# A helical minibinder on the sheet of a SnoaL-like domain

A phenylalanine on one strand of the target, a SnoaL-like domain-containing protein, marked the spot where the third and fourth helices of a 77-residue minibinder met the sheet. All structures and binding effects described here were predicted by computation, and none was measured in a laboratory.

Target sequence: MTDNIRDRVDLFLRVLEKYDFAAAQEMCTKKAVVWQNDGKKEQAIGERLDQFRSFVTTVDSIRYEVLRRFDAPDEVMQQHVLHLNMTDGSSNALNALLHFRFEDGLIDRIEEYVYPMPASGEAA

Starting binder sequence: MSDEEELLELLRSFFKENPEYASKVSEEFLKEAARQSKKLVRIFARVAGKPSFSSLSPENKKVLAEIVYFSFYSANQ

The predicted pose of the binder on its target:
Amino acid sequence: MTDNIRDRVDLFLRVLEKYDFAAAQEMCTKKAVVWQNDGKKEQAIGERLDQFRSFVTTVDSIRYEVLRRFDAPDEVMQQHVLHLNMTDGSSNALNALLHFRFEDGLIDRIEEYVYPMPASGEAA
Amino acid sequence: MSDEEELLELLRSFFKENPEYASKVSEEFLKEAARQSKKLVRIFARVAGKPSFSSLSPENKKVLAEIVYFSFYSANQ
């Protein structure tokens, strides 16, 4: 059993990379919510994971590349790139800053700031 | 100098260093991005173990400014 919330965030990313959304939901409290910087209301974690499940039907694989991470008691702040290999053969990358809040070792809230990175290696 | 003003100065510096965006970004855009990011800045500093944005390392200030810049730019496309 990991007692380090950094290790729990790592595991959460790995279960998402396996498309194991049931395992991802078990790592969250029953009341857990996700907020995104898209102007919409926050959502229950199960609803957000269902949206992610639908999204990945067009994605052959995903991979999280963690660039930077800070942790405090019951909180993690993480900057990462989500790499997507799409079923149509294309590739995409999504940058995000995530704030995880924990309750009793389970994820209770995720705030997600998604932003495009102008790709210096692929942009003209 | 307030945290918002310091962040704004970093956004201006980042904008100057990235001229590709010059035709799409205004001073008012940068001011609004700094203003709208107060909560994020406070949370980031707290989780990084610092009392305020001003006490963050220069590197972490620049990273946060970059995230603020691009997240606000993305939301306003």

That phenylalanine was target F70, not to be confused with the binder's own F70. Each candidate was made from the current lead, meaning the best design up to that point, and was compared with it.

## The two helices and the middle of the sheet

The first candidate combined I43->F and R46->W in helix 3. Binder I43 had rested on target M77 and H99, and R46 had formed a salt bridge with target E75. The predicted affinity conferred by the pair trailed far behind that of the starting design, which remained the current lead. The candidate could not be placed reliably on the target. Crowding by the aromatic rings or loss of the charge pair may have been responsible.

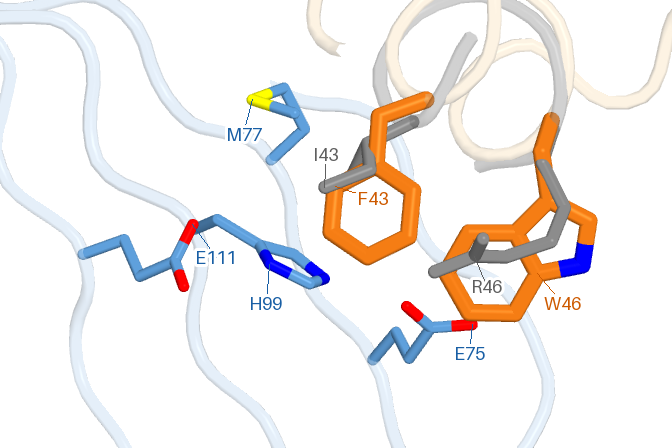
Binder I43->F and R46->W overlaid on the earlier design's pose near target E75, M77 and H99, with old side chains gray, new ones orange and target residues blue. Dashes in these pictures mark polar contacts in a single prediction; the text follows the consensus of the predictions, so the two can differ.

Next came L40->K in helix 3 and F70->A in helix 4. Binder L40 had lain against target L97 and Y113, and binder F70 against target Y115 and P118. Due to these substitutions, the modelled interaction was severely undermined, and both were dropped. No dependable bound arrangement emerged. A charge on a hydrophobic patch and the removal of a packing ring could each have been costly.

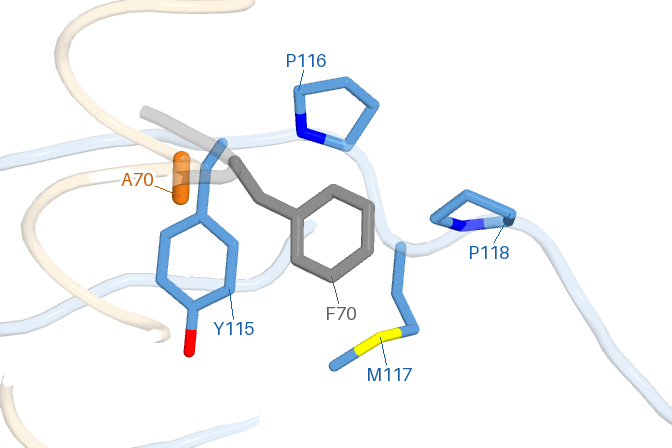
Binder F70->A overlaid on the earlier design's pose near target Y115, P116 and P118.

Another candidate paired E20->N in helix 2 with I67->F in helix 4. Binder E20 had made no lasting contact, while I67 had touched target Q79, L97 and Y115. The pair yielded a binder predicted to grip the target more firmly, and it became the current lead. F67 kept those partners and also reached target N95, A96 and Y113. Binder S71 gained a hydrogen bond to target N37 and packing with target Y113, while binder V63 and F70 lost target R68 and P118, respectively. The broad ring probably covered the sheet better than isoleucine, though its effect was not separated from that of N20.

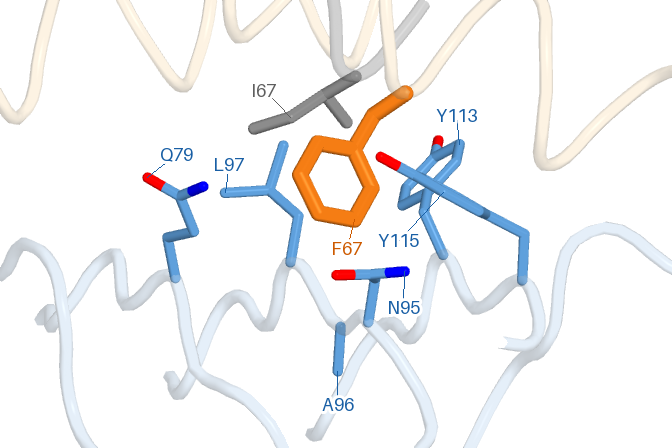
Binder I67->F with target Q79, N95, A96, L97, Y113 and Y115.

## The patch at target L97 and Y113

L40->D and R46->Q altered the binder leucine on target L97 and Y113 and the arginine paired with target E75. Once they were introduced, the design became a much weaker binder in the prediction, and neither was kept. Its position on the target was uncertain. Burying aspartate, which is strongly hydrated, was a likely penalty, and neutral glutamine could not have preserved the salt bridge.

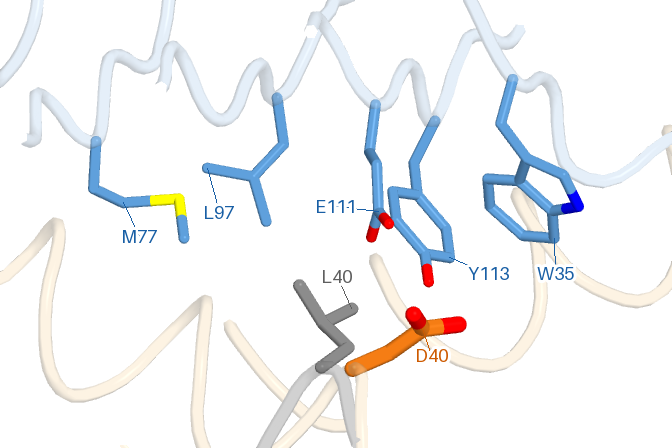
Binder L40->D overlaid on the earlier design's pose near target M77, L97, E111 and Y113.

L40->V changed the same leucine, this time alongside S71->L in helix 4, where the serine had hydrogen-bonded to target N37 and touched target Y113. The takeaway was that computed binding deteriorated sharply, so the current lead stayed. Binder V40 reached target Y113 but not L97, and binder L71 exchanged the serine's partners for target Y115. Binder F70 and S74 picked up target P118 and P116, but binder E59 lost its salt bridge to target R68, and F67 lost target N95. The shorter valine and the missing hydroxyl were both plausible causes.

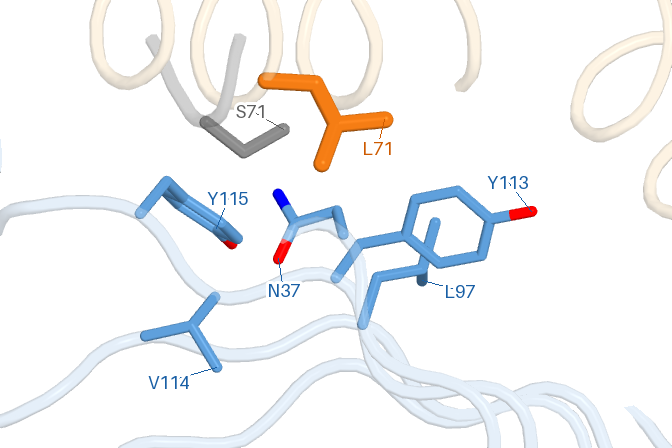
Binder S71->L with target N37, Y113, V114 and Y115.

L40->I, again over target L97 and Y113, was joined by E66->L in helix 4, where the glutamate had only grazed target Y115. The expected affinity fell far short of the current lead's, and the candidate was set aside. Like valine, I40 held target Y113 and lost L97. Binder L66 found no stable partner, although V63 regained target R68. Branching close to the backbone may have denied position 40 the reach of leucine, but a cost from L66 could not be excluded.

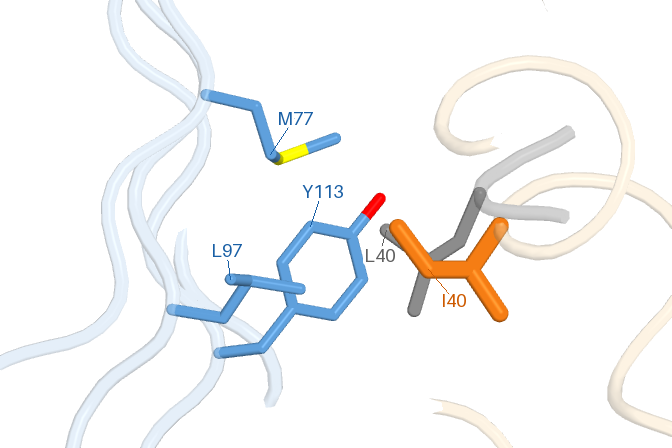
Binder L40->I with target M77, L97 and Y113.

## The polar border at target H99 and R68

Y21->Q in helix 2 was tested with I43->Q in helix 3. In the current lead, Y21 had no persistent target contact and I43 leaned on target H99. With these substitutions, the predicted interaction was essentially undisturbed, and the current lead was retained. Q43 still lay against target H99 and added a hydrogen bond to target E111. That bond may have only repaid the cost of stripping water from the amide.

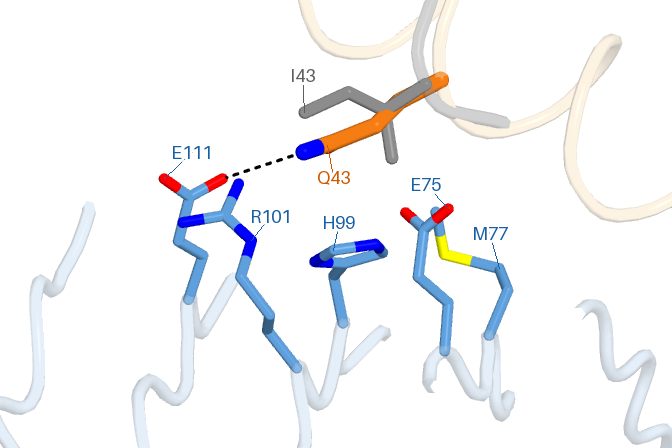
Binder I43->Q with target M77, H99 and E111.

E59->R and N60->L changed neighbors in helix 4 that had both engaged target R68, through a salt bridge and a hydrogen bond, respectively. They yielded a binder expected to grip less firmly than the current lead and were discarded. R59 put a positive charge near target R68, L60 settled on target F70 without the hydrogen bond, and binder V47 lost target V76. Trading polar attraction for repulsion probably outweighed the new packing.

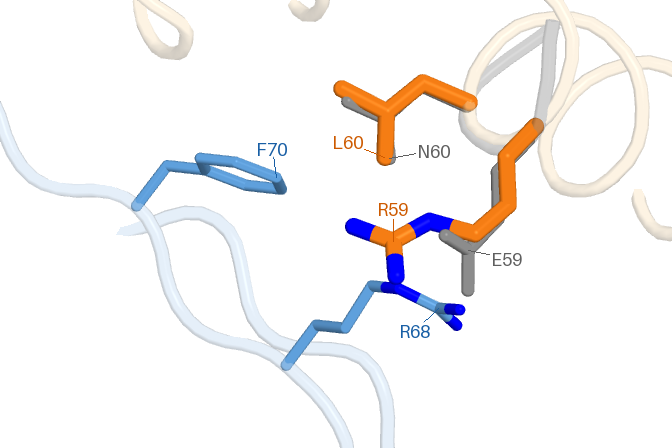
Binder E59->R and N60->L with target R68 and F70.

## Helix 4 along target Y115

F14->L in helix 1 accompanied S74->W near the end of helix 4. Binder F14 had no regular partner on the target, and S74 had just brushed target V114, Y115 and P116. Once both were introduced, the design became a tighter binder in the model and took over as the current lead. W74 lay against target Y115 and P116, while L14 stayed out of the interface. Tryptophan's broad face suits tyrosine and proline rings, making it the likelier contributor, although it was not tested alone.

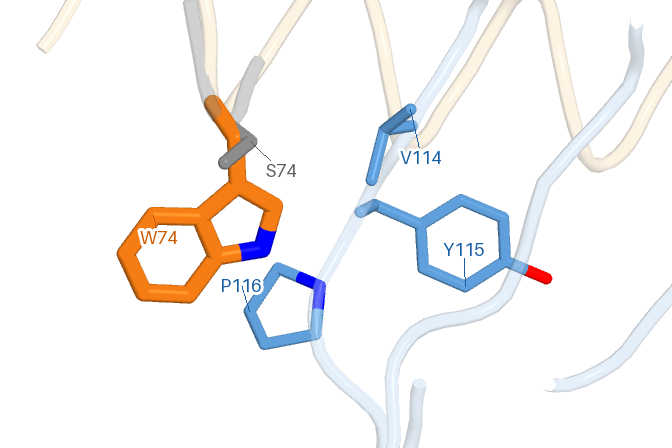
Binder S74->W with target V114, Y115 and P116.

L40->Y and F70->W enlarged two binder residues, the first from its seat on target L97 and Y113 and the second from target Y115. The upshot was that predicted binding deteriorated greatly, and neither was carried forward. The model gave no trustworthy placement from which to read contacts. One or both rings may have been too large for the available space.

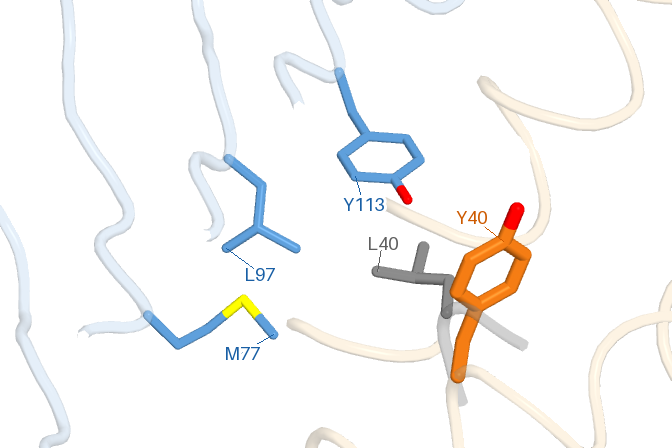
Binder L40->Y with target M77, L97 and Y113.

E59->D shortened the binder's salt-bridge partner for target R68, and F67->L replaced the ring spanning target Q79, N95, A96, L97, Y113 and Y115. The computed affinity conferred by the pair lagged far behind that of the current lead, which was kept. D59 hardly reached target R68, and L67 retained only target A96, L97 and Y115, though binder V63 gained target R68. Both substitutions preserved charge or hydrophobicity, which suggested that reach mattered too.

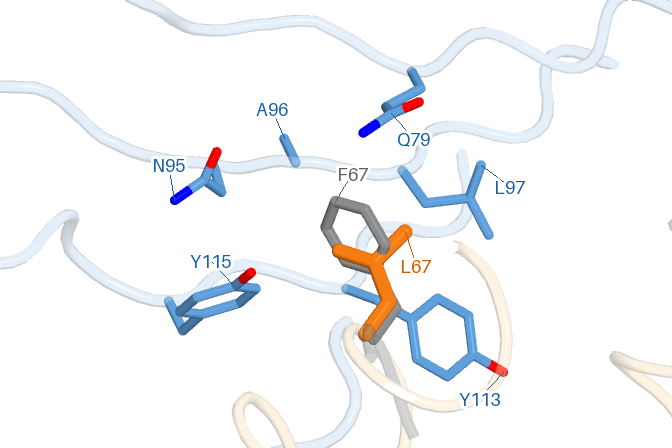
Binder F67->L with target Q79, N95, A96, L97, Y113 and Y115.

E66->I and F70->L both faced target Y115, which binder E66 had skimmed and binder F70 had pressed against. Due to the pair, the modelled interaction was undermined, and the current lead stood. I66 and L70 each made contact with target Y115, so the contacts did not explain the decline. An aromatic partner may have suited that tyrosine better than aliphatic ones.

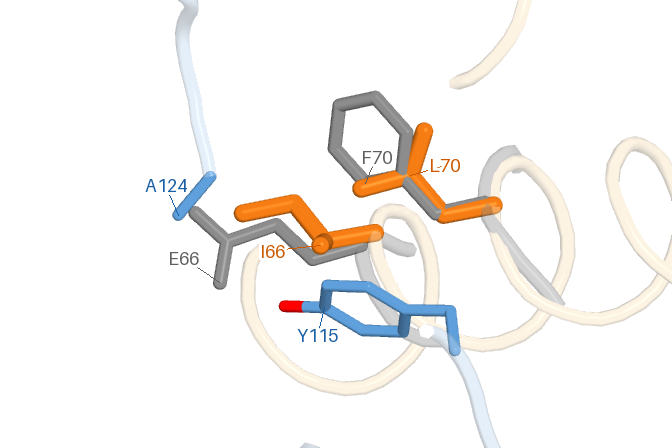
Binder F70->L and E66->I with target Y115 and A124.

## The surface around target F70

N20->Q changed a helix 2 residue with no sustained target contact, and A48->V changed a helix 3 alanine resting on target F70. They yielded a binder predicted to grip about as firmly as the current lead and were not adopted. Q20 remained unengaged and V48 still touched target F70, but binder F44 lost that ring and V47 lost target V76. The extra bulk may have merely displaced neighboring packing.

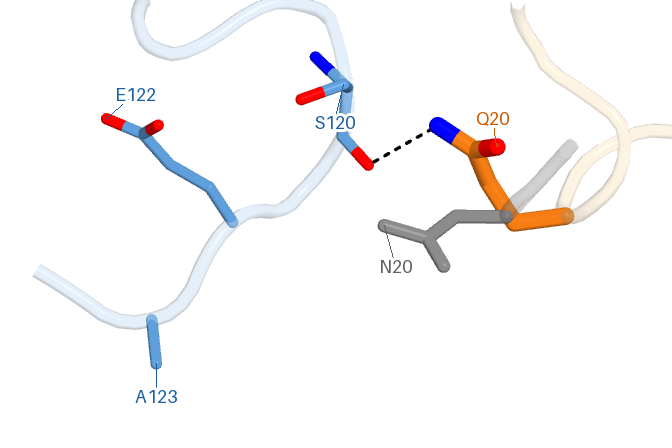
Binder N20->Q with target S120, E122 and A123.

F44->Y in helix 3 came with Y69->F in helix 4. Binder F44 had occupied the surface formed by target F70, M77 and L97, whereas Y69 had no consistent contact. With both in place, the design became a tighter predicted binder and the new current lead. Y44 kept the same partners, and F69 remained off the target. Elsewhere, binder S71 gained target V114, and binder F72 gained target N37 and Y113. A small shift of helix 4 could have accounted for this, but neither substitution could be credited individually.

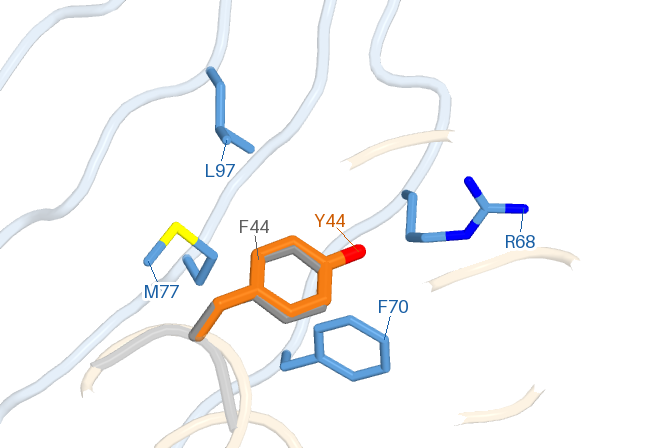
Binder F44->Y with target R68, F70, M77 and L97.

R46->H and N60->R followed. Binder R46 had paired with target E75, while N60 had hydrogen-bonded to target R68 and touched target F70. The takeaway was that expected binding held roughly steady, leaving the current lead in place. H46 hydrogen-bonded to target E75, and R60 stayed on target F70 while bringing like charge near target R68. Binder V63 lost target Q79, and F72 lost target N37 and Y113. The contacts did not explain why this cost so little, although a flexible arginine near solvent might have softened the repulsion.

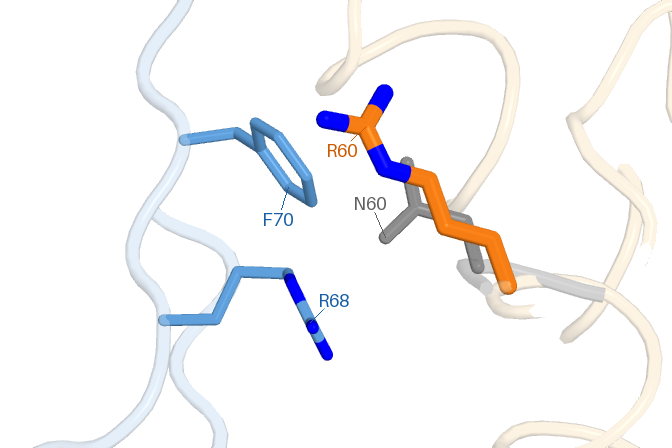
Binder N60->R with target R68 and F70.

A48->V was also combined with F70->A. Binder A48 had sat against target F70, and binder F70 against target Y115. The predicted affinity conferred by this pair trailed the current lead's by a wide margin, and it was rejected. Both new residues kept their partners, but binder Y44 and N60 lost target F70, and S71 lost target V114. Because V48 had been tolerated before, removal of the ring was the likelier cause, although that earlier candidate had lacked Y44 and F69.

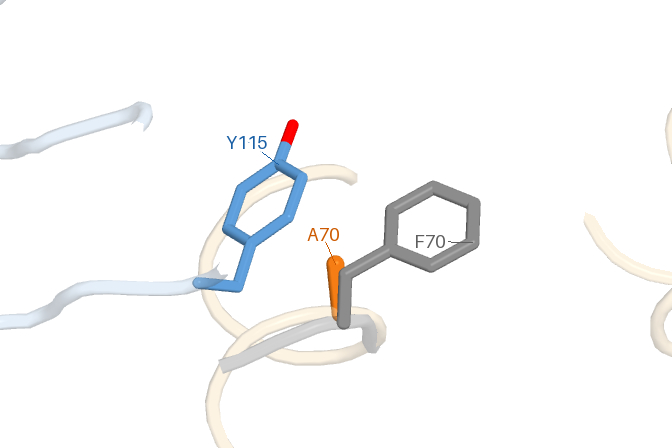
Binder F70->A with target Y115.

## The whole interface

The best design was the one produced by F44->Y and Y69->F, which also carried E20->N, I67->F, F14->L and S74->W. It was predicted to bind far better than the starting design, with a confidently modelled interface.

Final binder sequence: MSDEEELLELLRSLFKENPNYASKVSEEFLKEAARQSKKLVRIYARVAGKPSFSSLSPENKKVLAEFVFFSFYWANQ

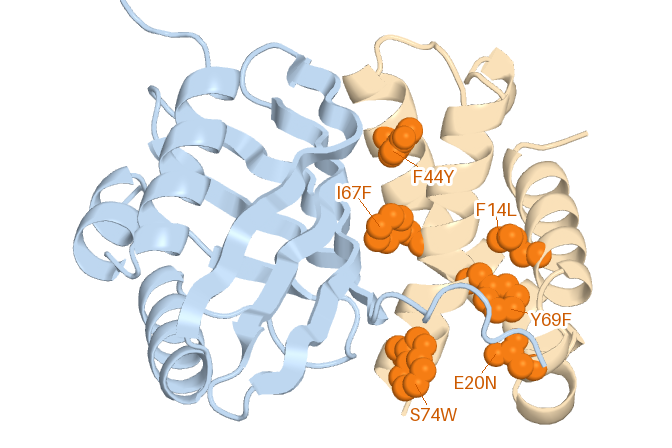
The whole final complex, with the target pale blue, the binder pale orange and side chains that differ from the start as orange spheres.

The predictions favored a closely fitted hydrophobic center. On helix 3, this meant leucine at 40 over target L97 and Y113, an aromatic residue at 44 against target F70, M77 and L97, and small hydrophobic residues at 47 and 48 beside target F70. On helix 4, it meant phenylalanine at 67 across the sheet, phenylalanine at 70 on target Y115, and tryptophan at 74 on target Y115 and P116.

Around that center, the favored designs kept polar partners: binder S71 for target N37, K39 for target E111, R46 for target E75, and E59 and N60 near target R68. This border allowed some latitude, with glutamine tolerated at binder position 43, and histidine at 46 together with arginine at 60.

Since all substitutions came in pairs, the cautions were inferences. The predictions disfavored every candidate that replaced binder L40, F67 or F70, even with a similar side chain. They also went against those that shortened E59 or reversed its charge, put leucine in place of S71, or placed bulky rings at both 43 and 46.